An arginine stands out from an otherwise acidic loop on the target, a DUF4926 domain-containing protein from the Telluria group. The binding site also takes in a hydrophobic patch of valine and leucine side chains and a further loop near the N-terminus. The binder is a 94-residue helical minibinder. All structures and outcomes described here are computed predictions, and none comes from an experiment.

Target sequence: MQVNDQVQLKKVAEGDEESLGRAGLVVKVVGRDDDPEQVCTVDLDETPTHHSGQVEVLTTDLTFLGR

Starting binder: MSERERRENEEKVREIKKRIIVLIAEAEEAEEELPREEFVEKLEELIEKAIESVEEVEKIVEEYPSEELFEAFLIRAQKFNEFVEEELKRLEGS

The two are predicted to dock like this:
């Protein structure tokens, strides 16, 4: 995962199921490039029901959409 | 036993894995940016945080023993330990 990747949440914490499927842009990646589990900060897109905002998730919580 | 409790413990371990990943990254950044003496102080601080993280996982495993959960965490703890040993060797060699 790289900064500026387009991604979508495929896994969310219990109680945050409304965020499932929200998409956004990766703005920070912490971890080695070859590590399957990096910590990503994603700037989630604003929607009619949700404000834009940043979340910290594992790479395994994300679906890659493109760059 | 409980599916809910299993999921809650898995989420706790995932949060601790994130902490370990971040601690390693902080140590790497400090090595690049700080003088040797300040880096050693920072590294000691990060080691203490990692020990607290290991203790937290140990409490979770004691309460709900899970081979998968423990093994997943051990991989991260081993990576941190290897990183620390490499850094200590570099400090001795320079």
């Amino acid at each position: 995962m790289q900064v500026n990747d387009q991604v979508q949440l495929k896994k969310v914490a219990e109680g945050d199921e409304e965020s499932l499927g929200r998409a956004g842009l990766v703005v920070k990646v912490v971890g080695r490039d070859d590590d399957p589990e990096q910590v990503c900060t994603v700037d989630l897109d604003e929607t009619p029901t949700h404000h834009s905002g940043q979340v910290e998730v594992l790479t395994t919580d994300l679906t890659f959409l493109g760059r | 036993m409980s599916e809910r409790e299993r999921r809650e413990n898995e989420e706790k371990v995932r949060e601790i894995k994130k902490r370990i990943i971040v601690l390693i990254a902080e140590a790497e950044e400090a090595e690049e940016e700080l003088p040797r003496e300040e880096f050693v102080e920072k590294l000691e601080e990060l080691i203490e945080k990692a020990i607290e993280s290991v203790e937290e996982v140990e409490k979770i495993v004691e309460e709900y023993p899970s081979e998968e959960l423990f093994e997943a965490f051990l991989i991260r703890a081993q990576k941190f330990n290897e990183f620390v040993e490499e850094e200590l060797k570099r400090l001795e060699g320079s």

At the start, helix 1 of the binder lays Arg14, Lys18 and Ile21 across the target's hydrophobic patch (Val30, Val39, Val57 and Leu58). Binder Arg4, Arg14, Lys17 and Glu28 form salt bridges with target Glu14, Asp61, Glu37 and Arg32, respectively. From helix 3, binder Arg76 and Lys79 pair with the acidic loop. Each step changes the template, meaning the best binder so far, and is compared with it.

## Step 1: Positions 11, 17 and 76

The Glu11Arg, Lys17Arg, Arg76Ala variant is predicted to bind the target about as well as the template, which is retained. Binder Arg11 still rests against target Ala13, and Arg17 keeps the salt bridge to target Glu37. Ala76 gives up the bridges to target Asp35 and Glu37, while binder Glu86 gains one to target Arg32, which may offset the loss.

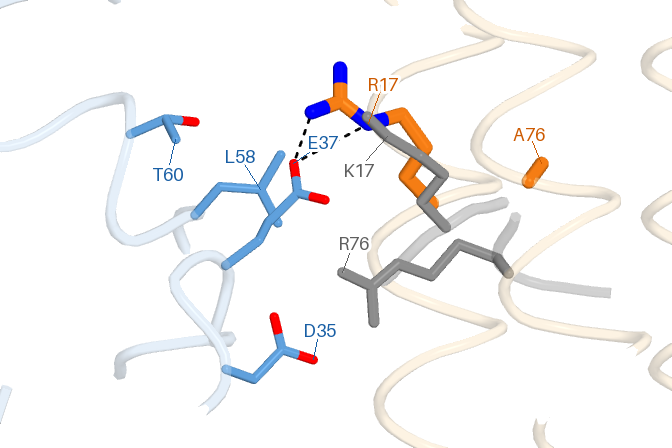
Lys17Arg and Arg76Ala near target Asp35 and Glu37, with old side chains in gray, new ones in orange and target residues in blue. In every panel, a dashed line is a polar contact in that particular model; the text counts only contacts that most of the models share.

## Step 2: Positions 21, 76 and 79

After Ile21Ala, Arg76Phe and Lys79Arg, the binder is expected to bind more loosely. In the template, Ile21 lies against target Val30, Glu37 and Val39, while binder Arg76 and Lys79 both pair with target Asp35. The variant cannot be placed reliably, so lost hydrophobic packing and charge pairing are only plausible causes.

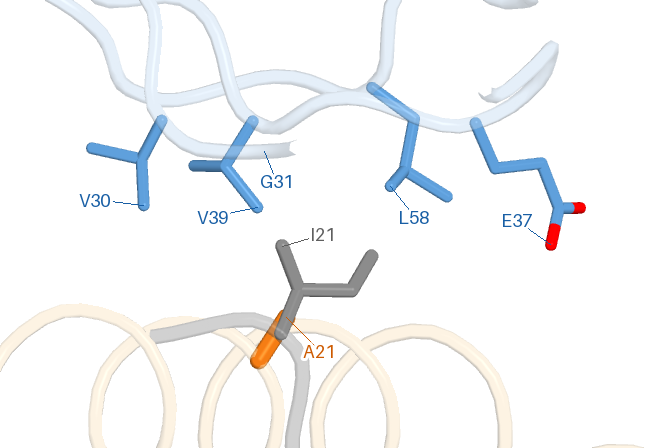
Ile21Ala, laid onto the template's pose, near target Val30, Glu37 and Val39.

## Step 3: Position 11

Introducing Glu11Asp gives tighter predicted binding, and the variant becomes the template. Binder Asp11 keeps the contact with target Ala13 and adds a hydrogen bond to the backbone of target Glu14. Since the charge is unchanged, the gain probably reflects geometry, with the shorter side chain better placed to meet the loop's backbone.

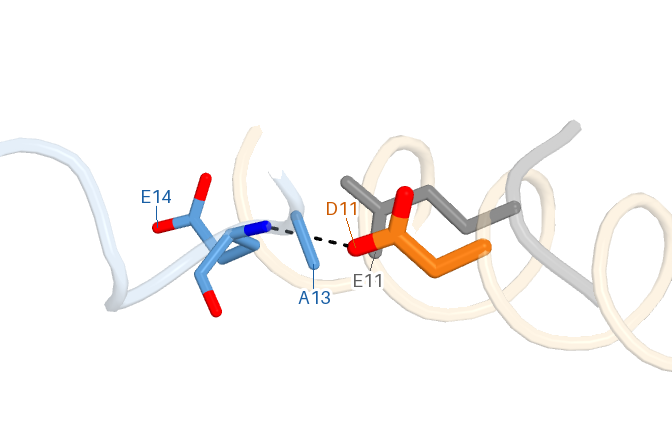
Glu11Asp beside target Ala13 and Glu14.

## Step 4: Positions 7, 17 and 21

One would expect the Arg7Leu, Lys17Arg, Ile21Asn variant to bind the target far more weakly than the template. Its position on the target is uncertain. Leucine cannot keep the salt bridge from binder Arg7 to target Glu14, and asparagine puts a polar amide where Ile21 meets target Val39. Either could contribute, whereas Lys17Arg appears tolerated among the changes of step 1.

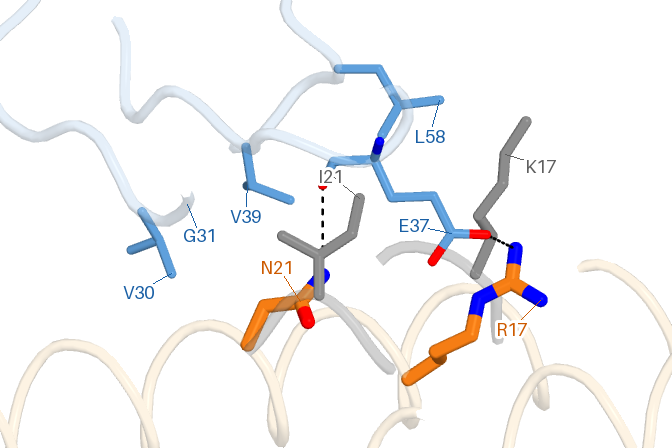
Ile21Asn and Lys17Arg near target Val30, Glu37 and Val39.

## Step 5: Positions 4, 11 and 21

Carrying Arg4Glu, Asp11Met and Ile21Phe, the design is predicted to be a much weaker binder than the template. No dependable complex emerges, but the old contacts suggest possible reasons. Binder Glu4 brings a like charge toward target Glu14, Met11 cannot replace the aspartate's hydrogen bond, and Phe21 may be too bulky for the space beside target Glu37 and Val39.

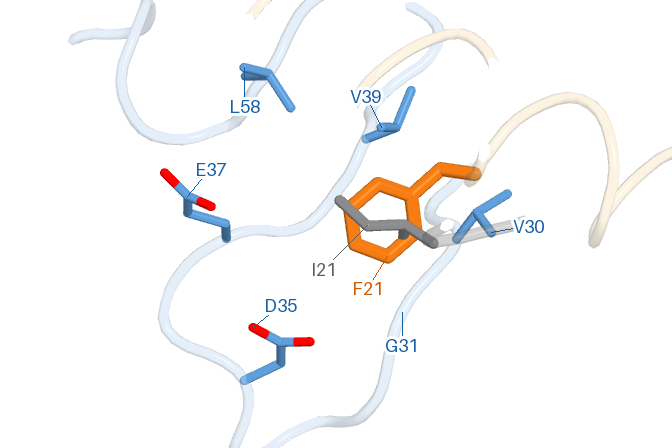
Ile21Phe with target Val30, Glu37, Val39 and Leu58.

## Step 6: Positions 8, 22 and 86

The Glu8Arg, Val22Thr, Glu86Asp variant is computed to bind the target better, and all three changes enter the template. Binder Arg8 only grazes target Glu14, against which Glu8 sits more closely. Thr22 brushes target Val30 and Val39, and position 86 makes no lasting contact before or after. Elsewhere, binder Arg7 moves its salt bridge from target Glu14 to Glu17, binder Arg14 settles against target Leu58, and binder Lys79 loses its bridge to target Asp35. Relief of repulsion at position 8 is a reasonable inference, although no change is isolated.

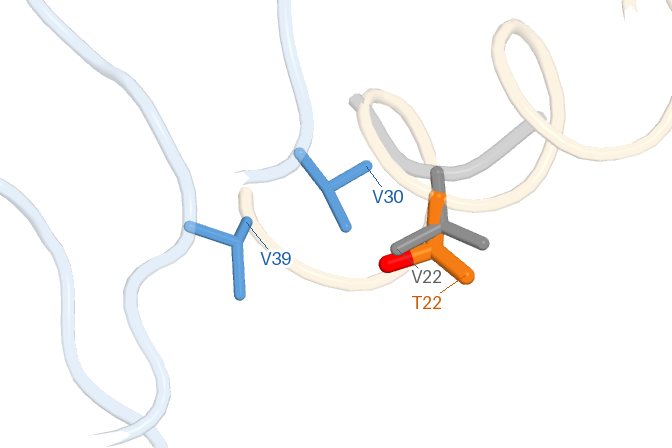
Val22Thr near target Val30 and Val39.

## Step 7: Position 28

After Glu28Asp, the binder is expected to bind much as before, and the template stands. The shorter acid still forms the salt bridge with target Arg32, and binder Ile24 now lies against that arginine too. Either side-chain length seems able to supply the charge.

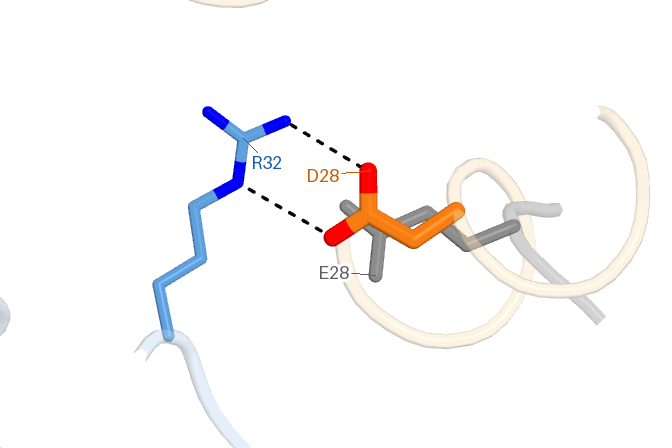
Glu28Asp beside target Arg32.

## Step 8: Positions 7, 14 and 28

Introducing Arg7Glu, Arg14Leu and Glu28Ala leads to far looser predicted binding. In the template, these positions form salt bridges with target Glu17, Asp61 and Arg32, respectively. The variant has no well-defined placement, plausibly because reversing one charge and removing the others undoes pairing along much of helix 1.

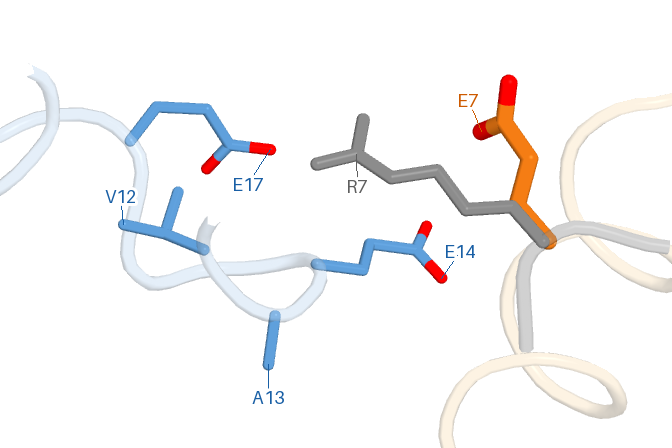
Arg7Glu, superimposed on the template's pose, near target Val12, Glu14 and Glu17.

## Step 9: Positions 4, 8 and 11

One would expect the Arg4Lys, Arg8Ile, Asp11Phe variant to bind more weakly than the template. Binder Lys4 and Ile8 make fuller contact with target Glu14, and binder Arg7 switches its bridge from target Glu17 back to Glu14. Phe11 still touches target Ala13 but lacks the hydrogen bond to the loop's backbone. The added packing apparently fails to make up for the altered polar contacts.

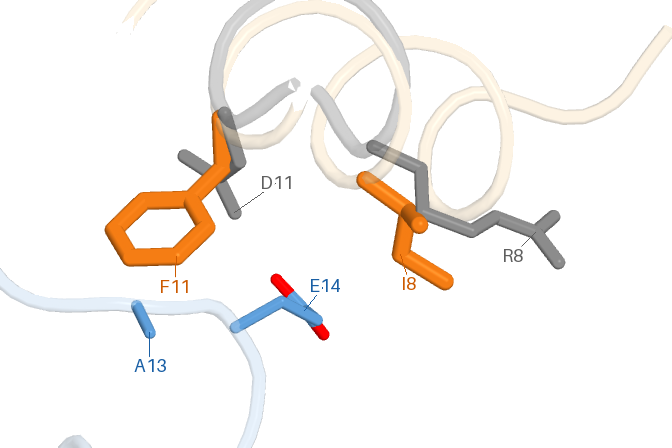
Asp11Phe and Arg8Ile beside target Ala13 and Glu14.

## Step 10: Position 18

Carrying Lys18Met, the binder is predicted to be little different from the template, which stays in place. Methionine covers target Val39, Val57 and Leu58 as lysine does, but loses the hydrogen bond to the backbone of target Glu56. This suggests that the lysine's long hydrocarbon stem does much of its work.

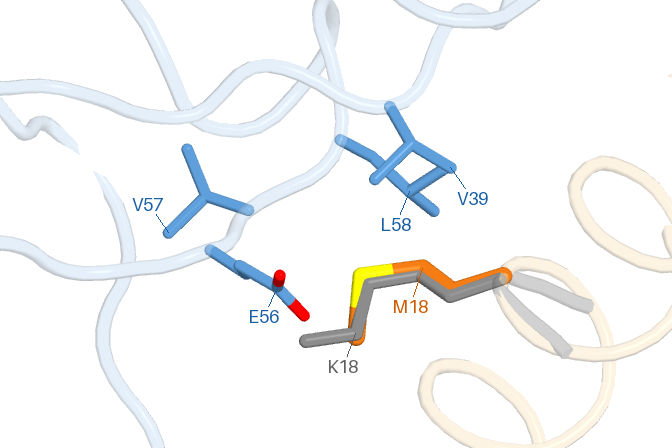
Lys18Met with target Val39, Glu56, Val57 and Leu58.

## Step 11: Positions 18, 28 and 87

The Lys18Met, Glu28Asp, Glu87His variant is predicted to bind the target far better and becomes the template. Binder Met18 lies against target Val39, Glu56, Val57 and Leu58. Binder Asp28 keeps the bridge to target Arg32, which His87 touches lightly, whereas Glu87 has no stable partner. Binder Ile24 gains contact with target Arg32, and binder Lys79 hydrogen-bonds to the backbone of target Asp34. Binder Glu82 also approaches that aspartate, while binder Ile21 leaves target Val30.

Lys18Met and Glu28Asp are each about neutral alone, so the gain seems to require His87 or the combination. The histidine's slight contact does not explain so large an effect.

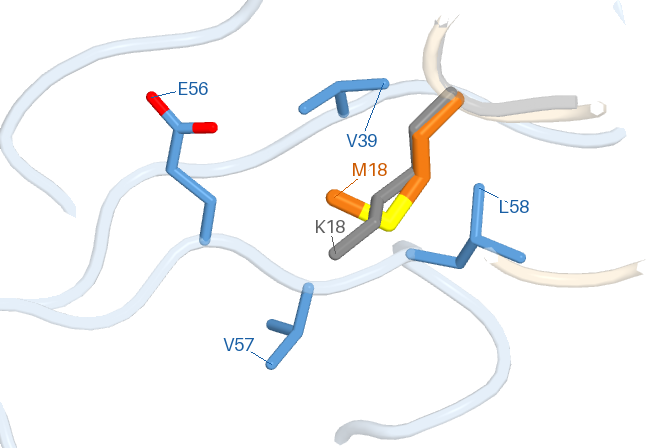
Lys18Met among target Val39, Glu56, Val57 and Leu58.

## Step 12: Positions 8, 82 and 86

After Arg8His, Glu82Gln and Asp86Pro, the binder is expected to bind far more loosely. His8 gains a hydrogen bond to target Glu14, but Gln82 and Pro86 make no persistent contact, and the template's salt bridge from Asp86 to target Arg32 disappears. Binder Arg7, Lys17 and Ile24 lose packing contacts, although Ile21 regains target Val30. Proline lacks a backbone amide hydrogen and may also distort helix 3.

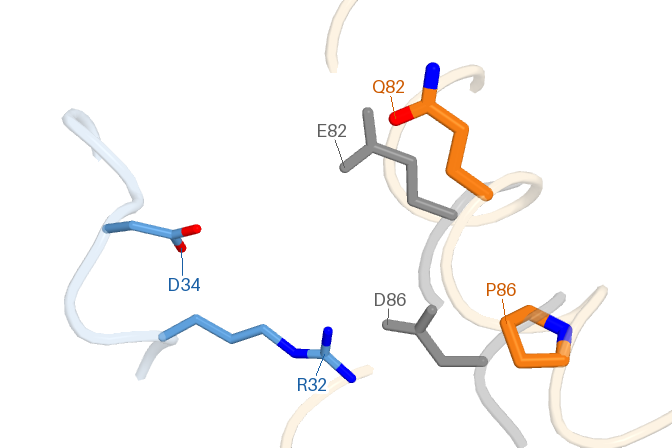
Glu82Gln and Asp86Pro near target Arg32 and Asp34.

## Step 13: Positions 11, 14 and 75

If Asp11Gly, Arg14Gln and Ile75Met are introduced, the modelled binding is looser. Gly11 loses the contacts with target Ala13 and Glu14. Binder Gln14 stays against target Leu58 but holds target Asp61 by a hydrogen bond instead of a salt bridge. Met75 reaches target Glu37 in addition to Pro36, which seemingly does not compensate for the losses on helix 1.

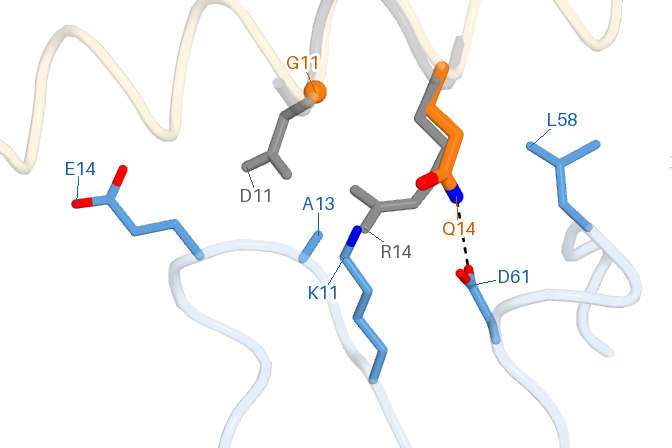
Arg14Gln and Asp11Gly with target Ala13, Glu14, Leu58 and Asp61.

## Step 14: Positions 14, 28 and 79

One would expect the Arg14Ile, Asp28Tyr, Lys79Asn variant to bind much more weakly than the template. Its contacts cannot be assigned with confidence. Ile14 and Tyr28 lack the charges that pair with target Asp61 and Arg32, and Asn79 may be too short to reach target Asp34 and Asp35 as the lysine does.

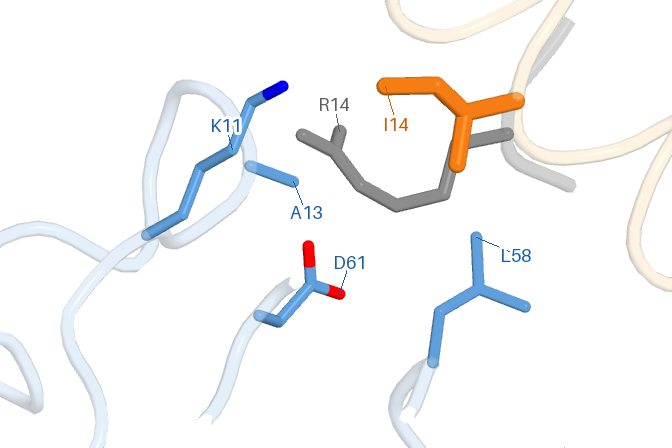
Arg14Ile, overlaid on the template's pose, near target Lys11, Leu58 and Asp61.

## Step 15: Position 24

Carrying Ile24Leu, the design is predicted to be a weaker binder than the template. Ile24 rests against target Arg32, whereas Leu24 makes no consistent contact. The two side chains are isomers of similar hydrophobicity, so the position of the branch probably determines the fit against the arginine.

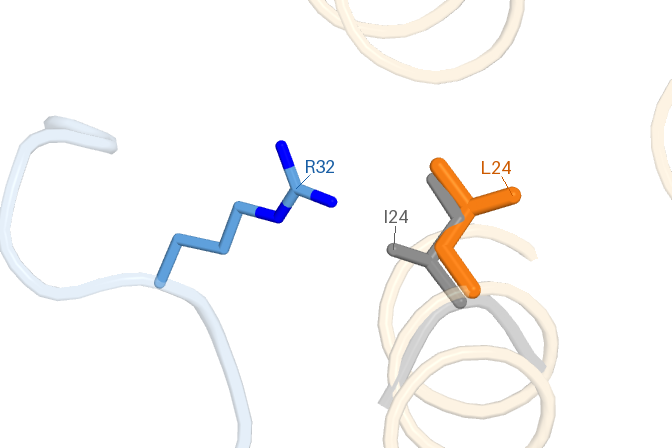
Ile24Leu near target Arg32.

## Step 16: Positions 14, 21 and 86

The Arg14Met, Ile21Ala, Asp86Glu variant is computed to bind the target far worse, and no trustworthy arrangement of the complex is found. Methionine cannot form the salt bridge to target Asp61, and alanine removes most of the side chain that meets target Glu37 and Val39. These seem likelier causes than Asp86Glu, which preserves the charge facing target Arg32.

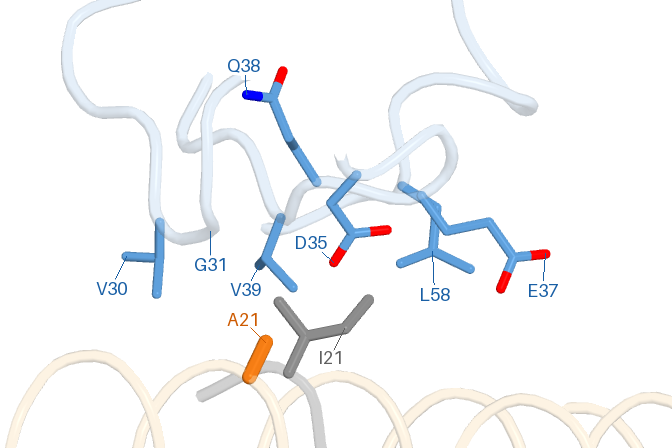
Ile21Ala with target Val30, Glu37, Val39 and Leu58.

## Step 17: Position 82

After Glu82Ser, the binder is expected to bind more loosely. Binder Glu82 sits near the like-charged target Asp34, while Ser82 only skims target Arg32. Removing an apparent repulsion ought to help, so the contacts do not explain the result. Serine's lower helix propensity is one possibility.

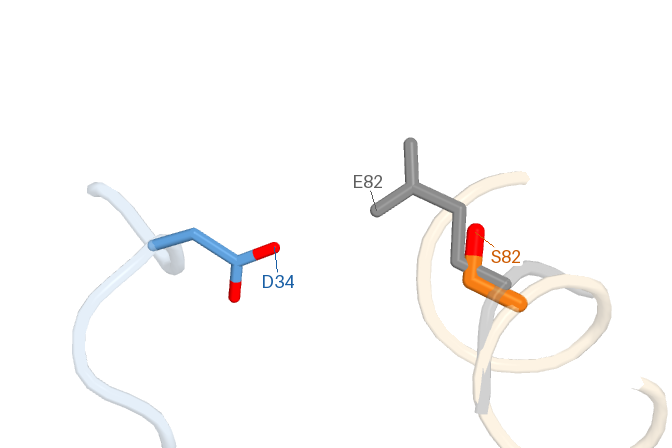
Glu82Ser near target Asp34.

## The resulting design

The best design overall is that of step 11, which is predicted to bind far better than the starting binder and has a confidently modelled interface. It carries Glu8Arg, Glu11Asp, Lys18Met, Val22Thr, Glu28Asp, Glu86Asp and Glu87His.

Final binder: MSERERRRNEDKVREIKMRIITLIAEADEAEEELPREEFVEKLEELIEKAIESVEEVEKIVEEYPSEELFEAFLIRAQKFNEFVEDHLKRLEGS

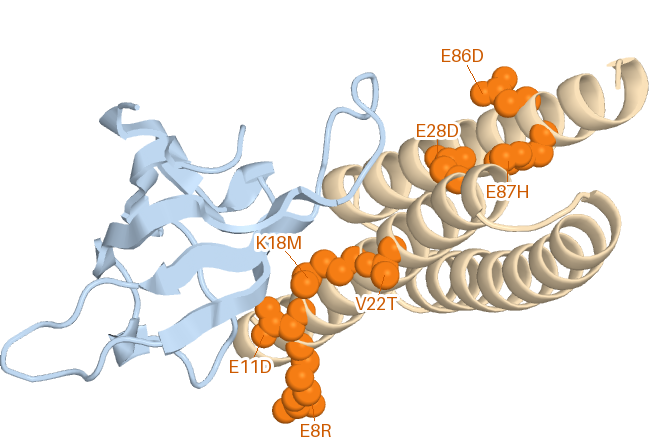
The final complex, with the target in pale blue, the binder in pale orange and side chains that differ from the start as orange spheres.

## What the target wants from a binder

The predictions favor a helix 1 with a hydrophobic center flanked by complementary charges. At the center, binder position 18 suits a long side chain, methionine or lysine, across target Val39, Val57 and Leu58, and position 21 suits isoleucine against target Glu37 and Val39. Toward the N-terminus, binder Arg7, Arg14 and Lys17 pair with target Glu17, Asp61 and Glu37. Aspartate is favored at position 11, where it bonds to the backbone of target Glu14 and is the only change to improve predicted binding on its own.

Around target Arg32, the favored design combines acids at binder positions 28 and 86 with packing from Ile24 and Phe83. Binder Ile75, Arg76 and Lys79 cover the rest of that loop, although Arg76 appears dispensable in one combination.

The predictions disfavor Ile24Leu and Glu82Ser, each tested alone, so neither a conservative swap nor the removal of a like charge is necessarily harmless. They also disfavor every variant that replaces binder Arg7, Asp11, Arg14 or Ile21, removes the acid at position 28, or puts proline in helix 3. Those changes always come with others, so their individual costs remain inferred.